Designing a minibinder against a bacterial GNAT family acetyltransferase

Target sequence: MFTIKTDDLSHPAVQALVAYHISGMLEQSPPESSHALDVQKLRDPTVTFWSAWEGEQLAGIGALKMLDDEHCELKSMRTATEFLRRGVANQFLLHILGVARERGFQRISLETGTQPGFAACHHLYLKHGFVDCEPFADYQLDPNSRFMTMVL

Starting binder: MRYRFLELSSVFLFEVGGRDYVAIFWKAEDDDGKDYDLILVAPYDPKKNPEDEESFERIAKKFARRQ

Predicted complex (target, then binder):
């Protein structure tokens, strides 16, 4: 249904959706906060980034980060508003899980929000076999974060 | 790491949950001379900042000085 391809983040629509996704991480900050939340390098060799398209319309983004030889992280999952509830996230997740297995990873983990608006993505992850876990890598316990993991 | 601003690539102004934000994509150089493509997302006050290239460069440079 949707075309998923590796993406170099040069397309304005992709850049905008990435920016929107990052802004979601700012929800806990006061509006008057003076510090920029993060400077992120766009081209990290441990990260594979994809975009999903219906024709020329961007439907979603997602990424996979290598944590070590056996463990990877699902990152940057965001569906464009116009494509919500059309199966984009499910197709994207299946694609990324397939790539993770092809690359020989033994485990995949993720961090997601705990707000009620994340209920649909929690259900998606549970359906695919993710279970709750403790914070991984450099993450710390955070009441706004839910951590989940799955054996591949 | 301290970054030296090289070039503004693109800028997006947007609103989420009643808050205004700017996303600034730019190229920068570290102290060793390596180039990077960077993104900064930050709160943005349109009443205090004109929507022009000079203003967005100032925001990116301000962050680079704070590291």
């Amino acid at each position: 249904m949707f075309t998923i391809k590796t993406d170099d983040l040069s397309h304005p629509a992709v850049q905008a959706l990435v920016a929107y996704h990052i802004s979601g991480m700012l929800e806990q900050s006061p509006p008057e906060s003076s510090h920029a939340l993060d400077v992120q390098k766009l081209r990290d060799p441990t990260v594979t980034f994809w975009s999903a398209w219906e024709g020329e319309q961007l439907a979603g983004i997602g990424a996979l980060k290598m944590l070590d030889d056996e463990h990877c992280e699902l990152k940057s999952m965001r569906t464009a508003t116009e494509f919500l509830r059309r199966g984009v996230a499910n197709q994207f997740l299946l694609h990324i899980l397939g790539v993770a297995r092809e690359r020989g990873f033994q485990r995949i983990s993720l961090e997601t929000g705990t707000q009620p608006g994340f209920a649909a993505c929690h259900h998606l992850y549970l359906k695919h076999g993710f279970v709750d876990c403790e914070p991984f890598a450099d993450y710390q316990l955070d009441p706004n974060s839910r951590f989940m993991t799955m054996v591949l | 790491m301290r970054y030296r601003f090289l070039e503004l690539s693109s800028v997006f102004l947007f609103e989420v949950g009643g808050r205004d934000y700017v996303a600034i994509f730019w190229k920068a150089e570290d102290d060793d001379g390596k180039d990077y493509d960077l993104i900064l997302v930050a709160p943005y006050d349109p009443k205090k900042n004109p929507e022009d290239e000079e203003s967005f460069e100032r925001i990116a440079k301000k962050f680079a000085r704070r590291q």

Nothing here was measured in a laboratory: structures and outcomes alike were computed.

Mutant 1. For A23→R + Y36→A, the prediction was much weaker binding than the starting design's. Binder A23, in strand 2, had only grazed target A19, while binder Y36, in strand 3, had rested against target K41. The mutant could not be placed reliably on the target. A long, charged arginine may have crowded a small space, or the aromatic ring may have been missed. The starting design remained the running best.

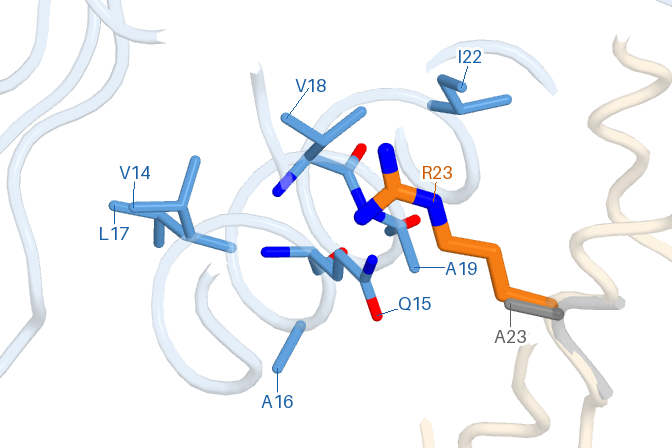
A23→R is laid onto the earlier design's pose near target Q15, A19 and I22, with the old side chain gray, the new one orange and target residues blue. In every panel, a dashed line is a polar contact in that particular model; the description keeps to bonds found in a majority of the models.

Mutant 2. What Y36→R + E57→R + F63→W + R66→K produced was essentially unaltered predicted binding. Binder R36 traded the contact with target K41 for a salt bridge to target D38. In the binder's helix, W63 touched target S34 as well as A36, while positions 57 and 66 held no lasting contact. Binder S10 lost its hydrogen bond to target Q15, so gains and losses may have cancelled. The running best stood.

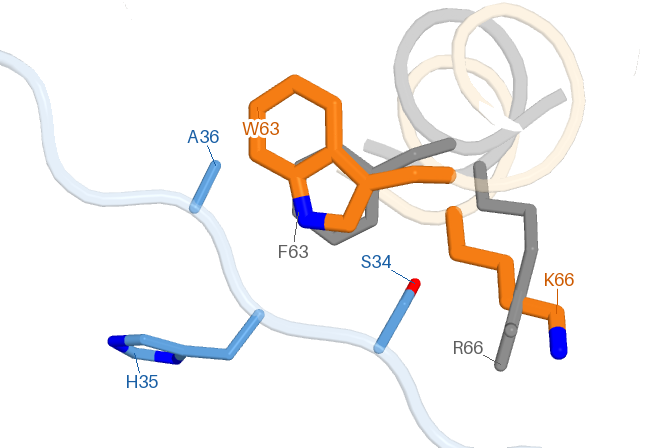
F63→W and R66→K are shown near target S34, H35 and A36, with the old binder laid onto the new pose.

Mutant 3. The L38→H + V41→Y mutant was built from the running best and was predicted to be by far the weaker binder. Both sites lay in binder strand 3, where L38 had touched target V39 and K41, and V41 had nestled against the target helix at A19, I22 and S23. No dependable pose emerged. Tyrosine may have been too large for the valine's niche, though histidine also made position 38 more polar. Both were discarded.

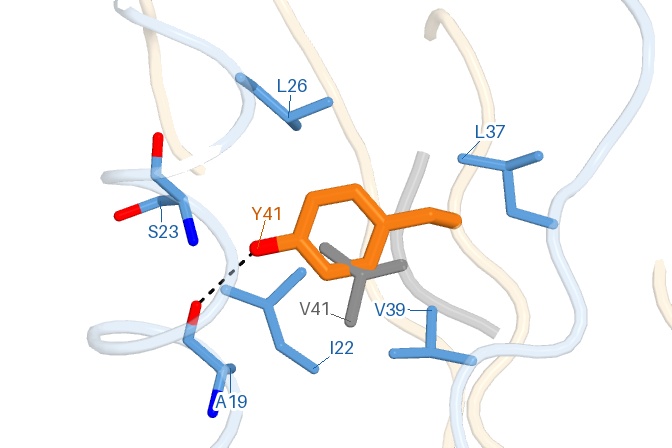
V41→Y is shown with target A19, I22, S23 and L26.

Mutant 4. Judged against the running best, Y3→F + V16→I + L38→Q + I39→L lowered predicted binding and was dropped. Binder Y3 had been peripheral, but V16 had met target Y20, and I39 had lain against target I22, Q40 and L42. The mutant's placement was uncertain. The sharpest chemical change was putting polar glutamine at binder position 38, beside target V39, but its share of the loss could not be separated.

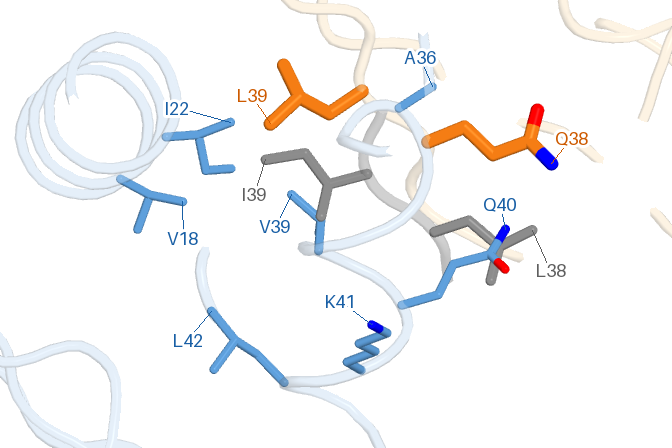
I39→L and L38→Q are shown among target I22, V39, Q40, K41 and L42.

Mutant 5. The V16→S + Y21→F + L38→I + R66→K mutant had predicted binding on par with the running best, which was retained. Binder S16 stayed against target Y20 and added a hydrogen bond to target S23. Binder F21 kept the tyrosine's contacts with target S23 and L26, suggesting that the ring mattered more than its hydroxyl. Binder I38 only skimmed target L37, D38 and V39, and K66 made no persistent contact.

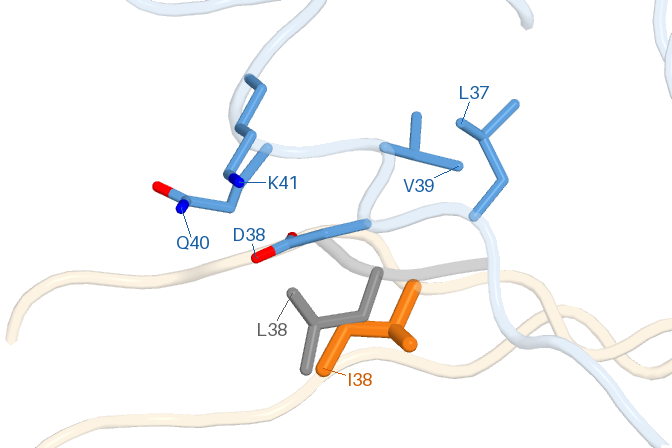
L38→I is shown beside the target stretch from L37 to K41.

Mutant 6. D37→E + V41→L was evaluated, and the computed call was neutral. Binder E37 preserved the salt bridge to target R43, while its backbone hydrogen bond moved from target L42 to V39. Binder L41 kept target I22, gave up A19 and S23, and formed a backbone hydrogen bond with target H35. The strand seemed to accommodate these similar side chains by shifting its pairing. Neither was carried forward.

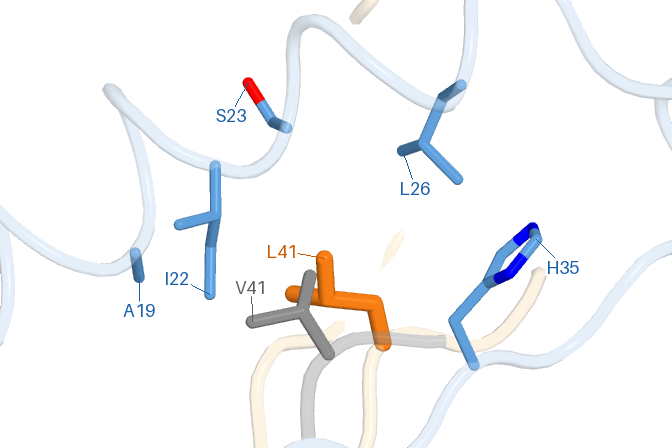
V41→L is shown with target A19, I22, S23, L26 and H35.

Mutant 7. The prediction was that F25→H + L38→M weakened binding. Binder F25, in strand 2, had covered target Q15 and L42, whereas the smaller, more polar histidine scarcely reached Q15. Binder M38 lay against target D38 instead of V39 and K41. Reduced nonpolar contact at either site could have explained the decline, and the running best was unchanged.

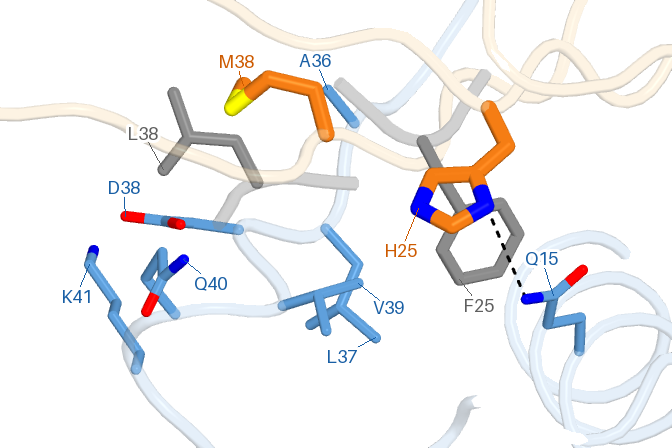
L38→M and F25→H are shown near target Q15, D38, V39 and K41.

Mutant 8. What Y3→I + Y36→D produced was weaker predicted binding, so it was set aside. Both binder tyrosines had been near target K41, Y3 only marginally, and the mutant had no trustworthy pose. Arginine at position 36 had been tolerated and had paired with target D38, so an aspartate might have been repelled there. Alternatively, like alanine, it may have been too short.

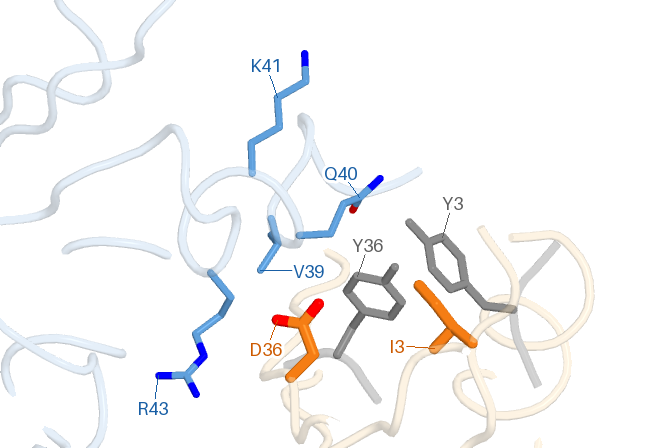
Y36→D and Y3→I are shown with target V39, Q40, K41 and R43.

Mutant 9. The P43→H + F63→W mutant was predicted to be the stronger binder and became the running best. Binder P43, in strand 3, had merely brushed a target loop. Histidine, which has hydrogen-bonding groups that proline lacks, bonded to the backbone of target L26 and P30 and lay against L26, P31 and S33. Binder W63 touched target A36 as phenylalanine had, and binder F14 gained contact with target Y20. The new loop contacts offered a plausible explanation, although histidine was not tested alone.

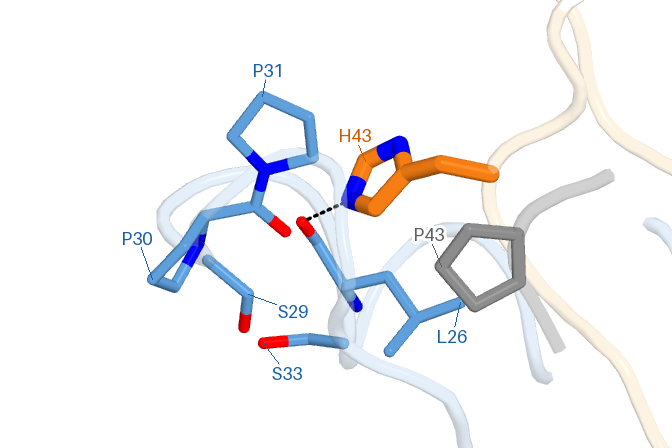
P43→H is shown with target L26, S29, P30, P31 and S33.

Mutant 10. Judged against the new running best, Y36→R + I39→L conferred no real change in predicted binding and was not kept. Binder Y36 now lay against target D38, and arginine again formed a salt bridge there, perhaps too exposed to solvent to add much. Binder L39 retained contact with target I22 and a backbone hydrogen bond to target L37, but lost contact with target V39.

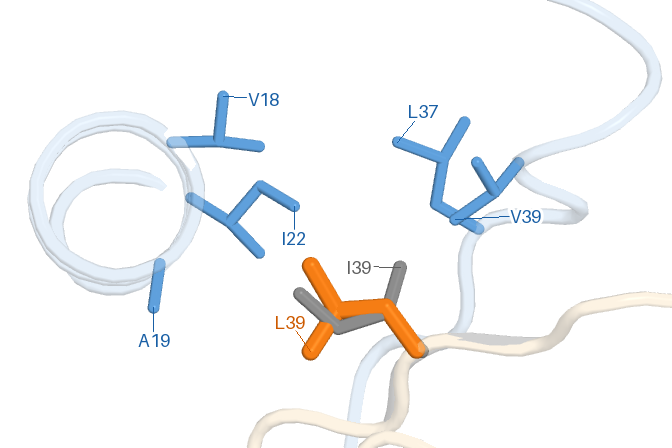
I39→L is shown with target V18, A19, I22, L37 and V39.

Mutant 11. For V16→I + D35→A + I39→V + H43→L, predicted binding was far weaker than that of the running best, and no credible pose was found. Leucine could not supply the hydrogen bonds that binder H43 had made to the target backbone. Valine also shortened the side chain facing target I22, while binder V16 had touched target Y20 and binder D35 had hardly met the target. The cause stayed unresolved, and the set was dropped.

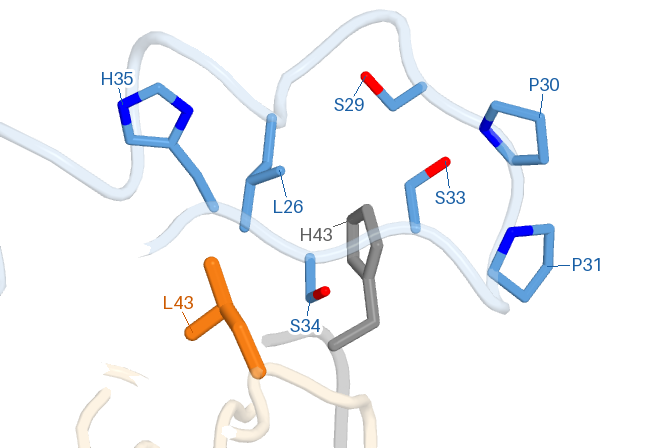
H43→L is laid onto the earlier design's pose near target L26, P30, P31 and S33.

Mutant 12. E15→D + V16→K + A23→G + I39→L was evaluated, and the computed call was favorable, making it the running best. Binder K16, in strand 1, stayed against target Y20 and formed a salt bridge with target E27, despite the like charge of target R78 nearby. Lysine suited this spot chemically, offering a hydrocarbon stem and a charged tip. Binder L39 turned toward target V18 and A19, while D15 and G23 made only glancing contacts. The salt bridge may have helped, but all four substitutions were carried forward together.

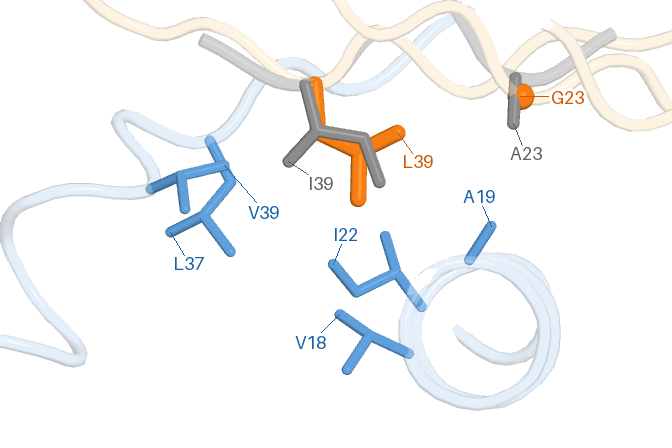
I39→L and A23→G are shown with target V18, A19, I22, L37 and V39.

Mutant 13. The prediction was that F12→E + L38→H + L39→V + H43→K greatly weakened binding. Binder F12 had spread its ring over target P12, Q15 and A16, a patch with no positive charge to welcome glutamate. The other sites had touched target D38, V18 and A19, and L26 and P31, respectively. The mutant's pose was unresolved. Binder H38 and V39 had each appeared in an earlier large loss, also with companions, so none could be singled out. The running best stayed.

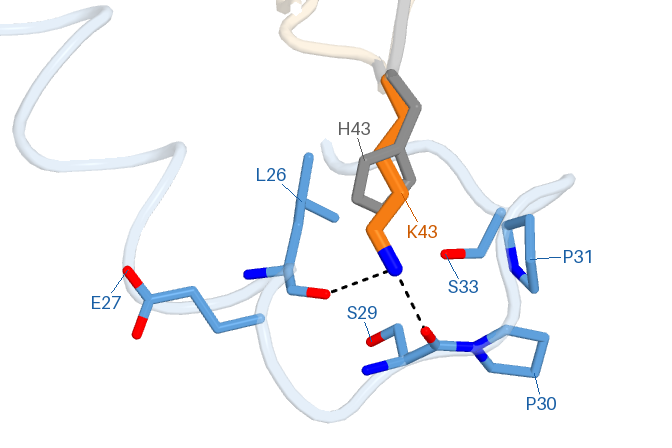
H43→K is shown with target L26, E27, P30, P31 and S33.

Mutant 14. What K16→Y + V41→N produced was much weaker predicted binding, and it was rejected. Binder Y16 spread over target Y20, S23, G24 and E27 but could not form the salt bridge. Binder N41 hydrogen-bonded to the backbone of target A19, yet of the valine's close packing with A19, I22, S23 and L26, only I22 remained. A polar amide probably suited this largely nonpolar niche poorly, though the lost charge may also have counted.

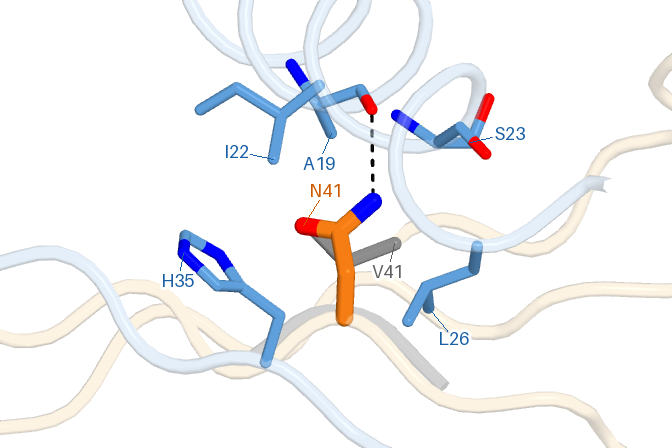
V41→N is shown with target A19, I22, S23, L26 and H35.

Mutant 15. The D37→E + H43→P mutant was predicted to be neither stronger nor weaker than the running best, and was not adopted. Binder E37 kept the salt bridge to target R43. The restored proline exchanged histidine's contacts with target L26 and P31 for one with target E32, while binder K16 gained contact with target S23 and G24. Histidine's hydrogen bonding thus seemed dispensable in this background.

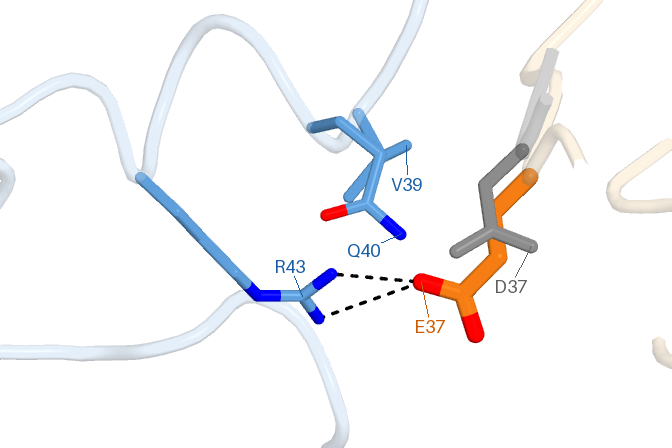
D37→E is shown with target V39, Q40 and R43.

Mutant 16. Judged against the running best, D37→Y + L40→A sharply diminished predicted binding. Binder Y37 leaned against target R43 but lacked the aspartate's salt bridge and its hydrogen bonds to target V39 and Q40. Binder A40 no longer reached target A36. Since glutamate had been tolerated, position 37 may have preferred an acid, although the shortened leucine could also have been responsible. Neither was kept.

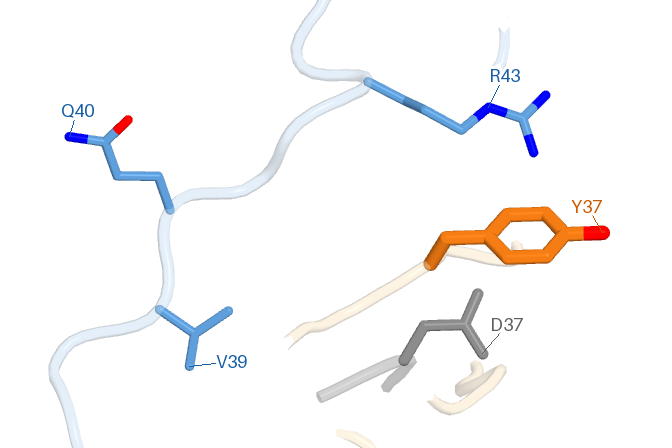
D37→Y is shown with target V39, Q40 and R43.

Mutant 17. The F12→W + F25→Q mutant had predicted binding far below that of the running best, which stood. Binder W12, though larger, lost contact with target P12, and binder Q25 only grazed target Q15 and V39, where phenylalanine had fitted closely. The hydrogen bond from binder S10 to target Q15 also vanished. Together with mutant 7, this suggested a preference for a nonpolar ring at position 25.

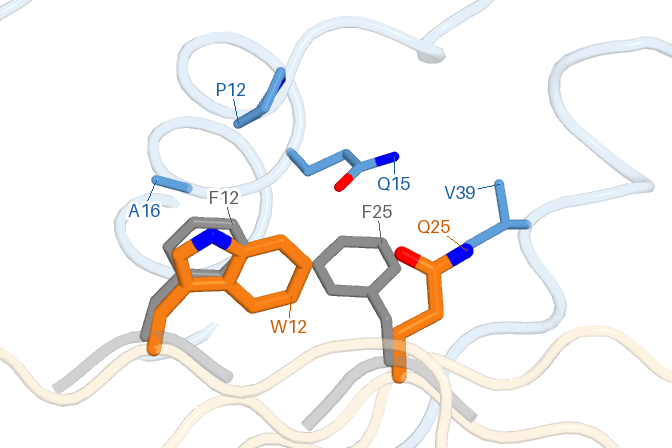
F12→W and F25→Q are shown with target P12, Q15, A16 and V39.

Mutant 18. L39→G + H43→N was evaluated, and the computed call was favorable, so both were kept. Binder G39 gave up side-chain contact with target V18 and A19, and its backbone hydrogen-bonded to target V39 and Q40 instead of L37. Binder N43 retained only target P31, and binder R19 settled against target E27 and P31. Glycine may have let the strand pair more comfortably. However, binder K16 lost its salt bridge to target E27, and the contacts did not fully explain the gain.

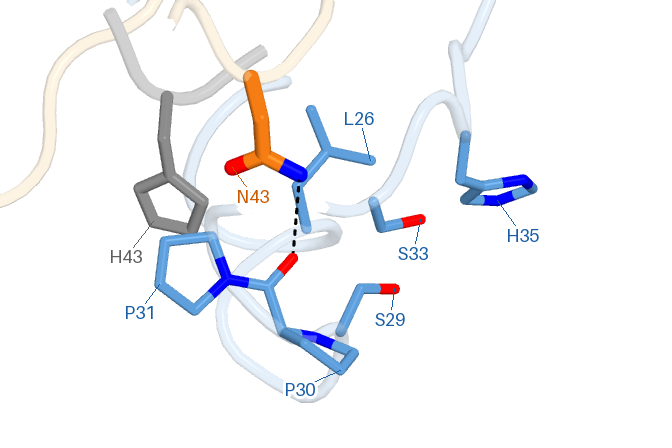
H43→N is shown with target L26, S29, P30, P31, S33 and H35.

Mutant 18 was the overall best, with a confidently modelled interface and much stronger predicted binding than the start. It carried E15→D + V16→K + A23→G + I39→G + P43→N + F63→W.

Final binder: MRYRFLELSSVFLFDKGGRDYVGIFWKAEDDDGKDYDLGLVANYDPKKNPEDEESFERIAKKWARRQ

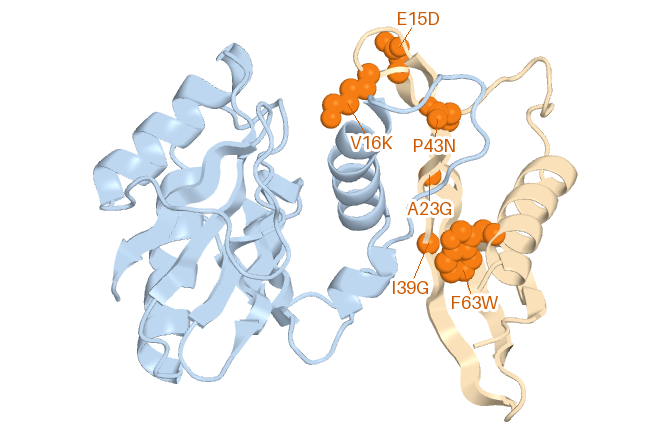
The whole final complex is shown with the target pale blue, the binder pale orange and side chains that differ from the start as orange spheres.

The predictions favored a binder whose sheet covered the target helix from P12 to L26. Binder F12, F14, Y21 and F25 supplied aromatic rings, V41 supplied a compact nonpolar group against target A19, I22 and S23, and S10 hydrogen-bonded to target Q15. Alongside, the backbone of binder strand 3 paired with target L37 and V39, with glycine at binder position 39. At the edges, binder K16 lay against target Y20, R19 and N43 met the target loop around P31, and W63 touched target D38. An acid was the best-supported choice at binder position 37, near target R43, although the final model lacked that salt bridge.

Because substitutions always came in groups, the cautions were tentative. The predictions disfavored mutants that replaced binder F12 or F25, put tyrosine or asparagine at 41, made 38 polar, shortened 36 or 40, or placed arginine at 23, tyrosine at 37 or valine at 39. They favored preserving the aromatic face and backbone pairing over simply adding contacts.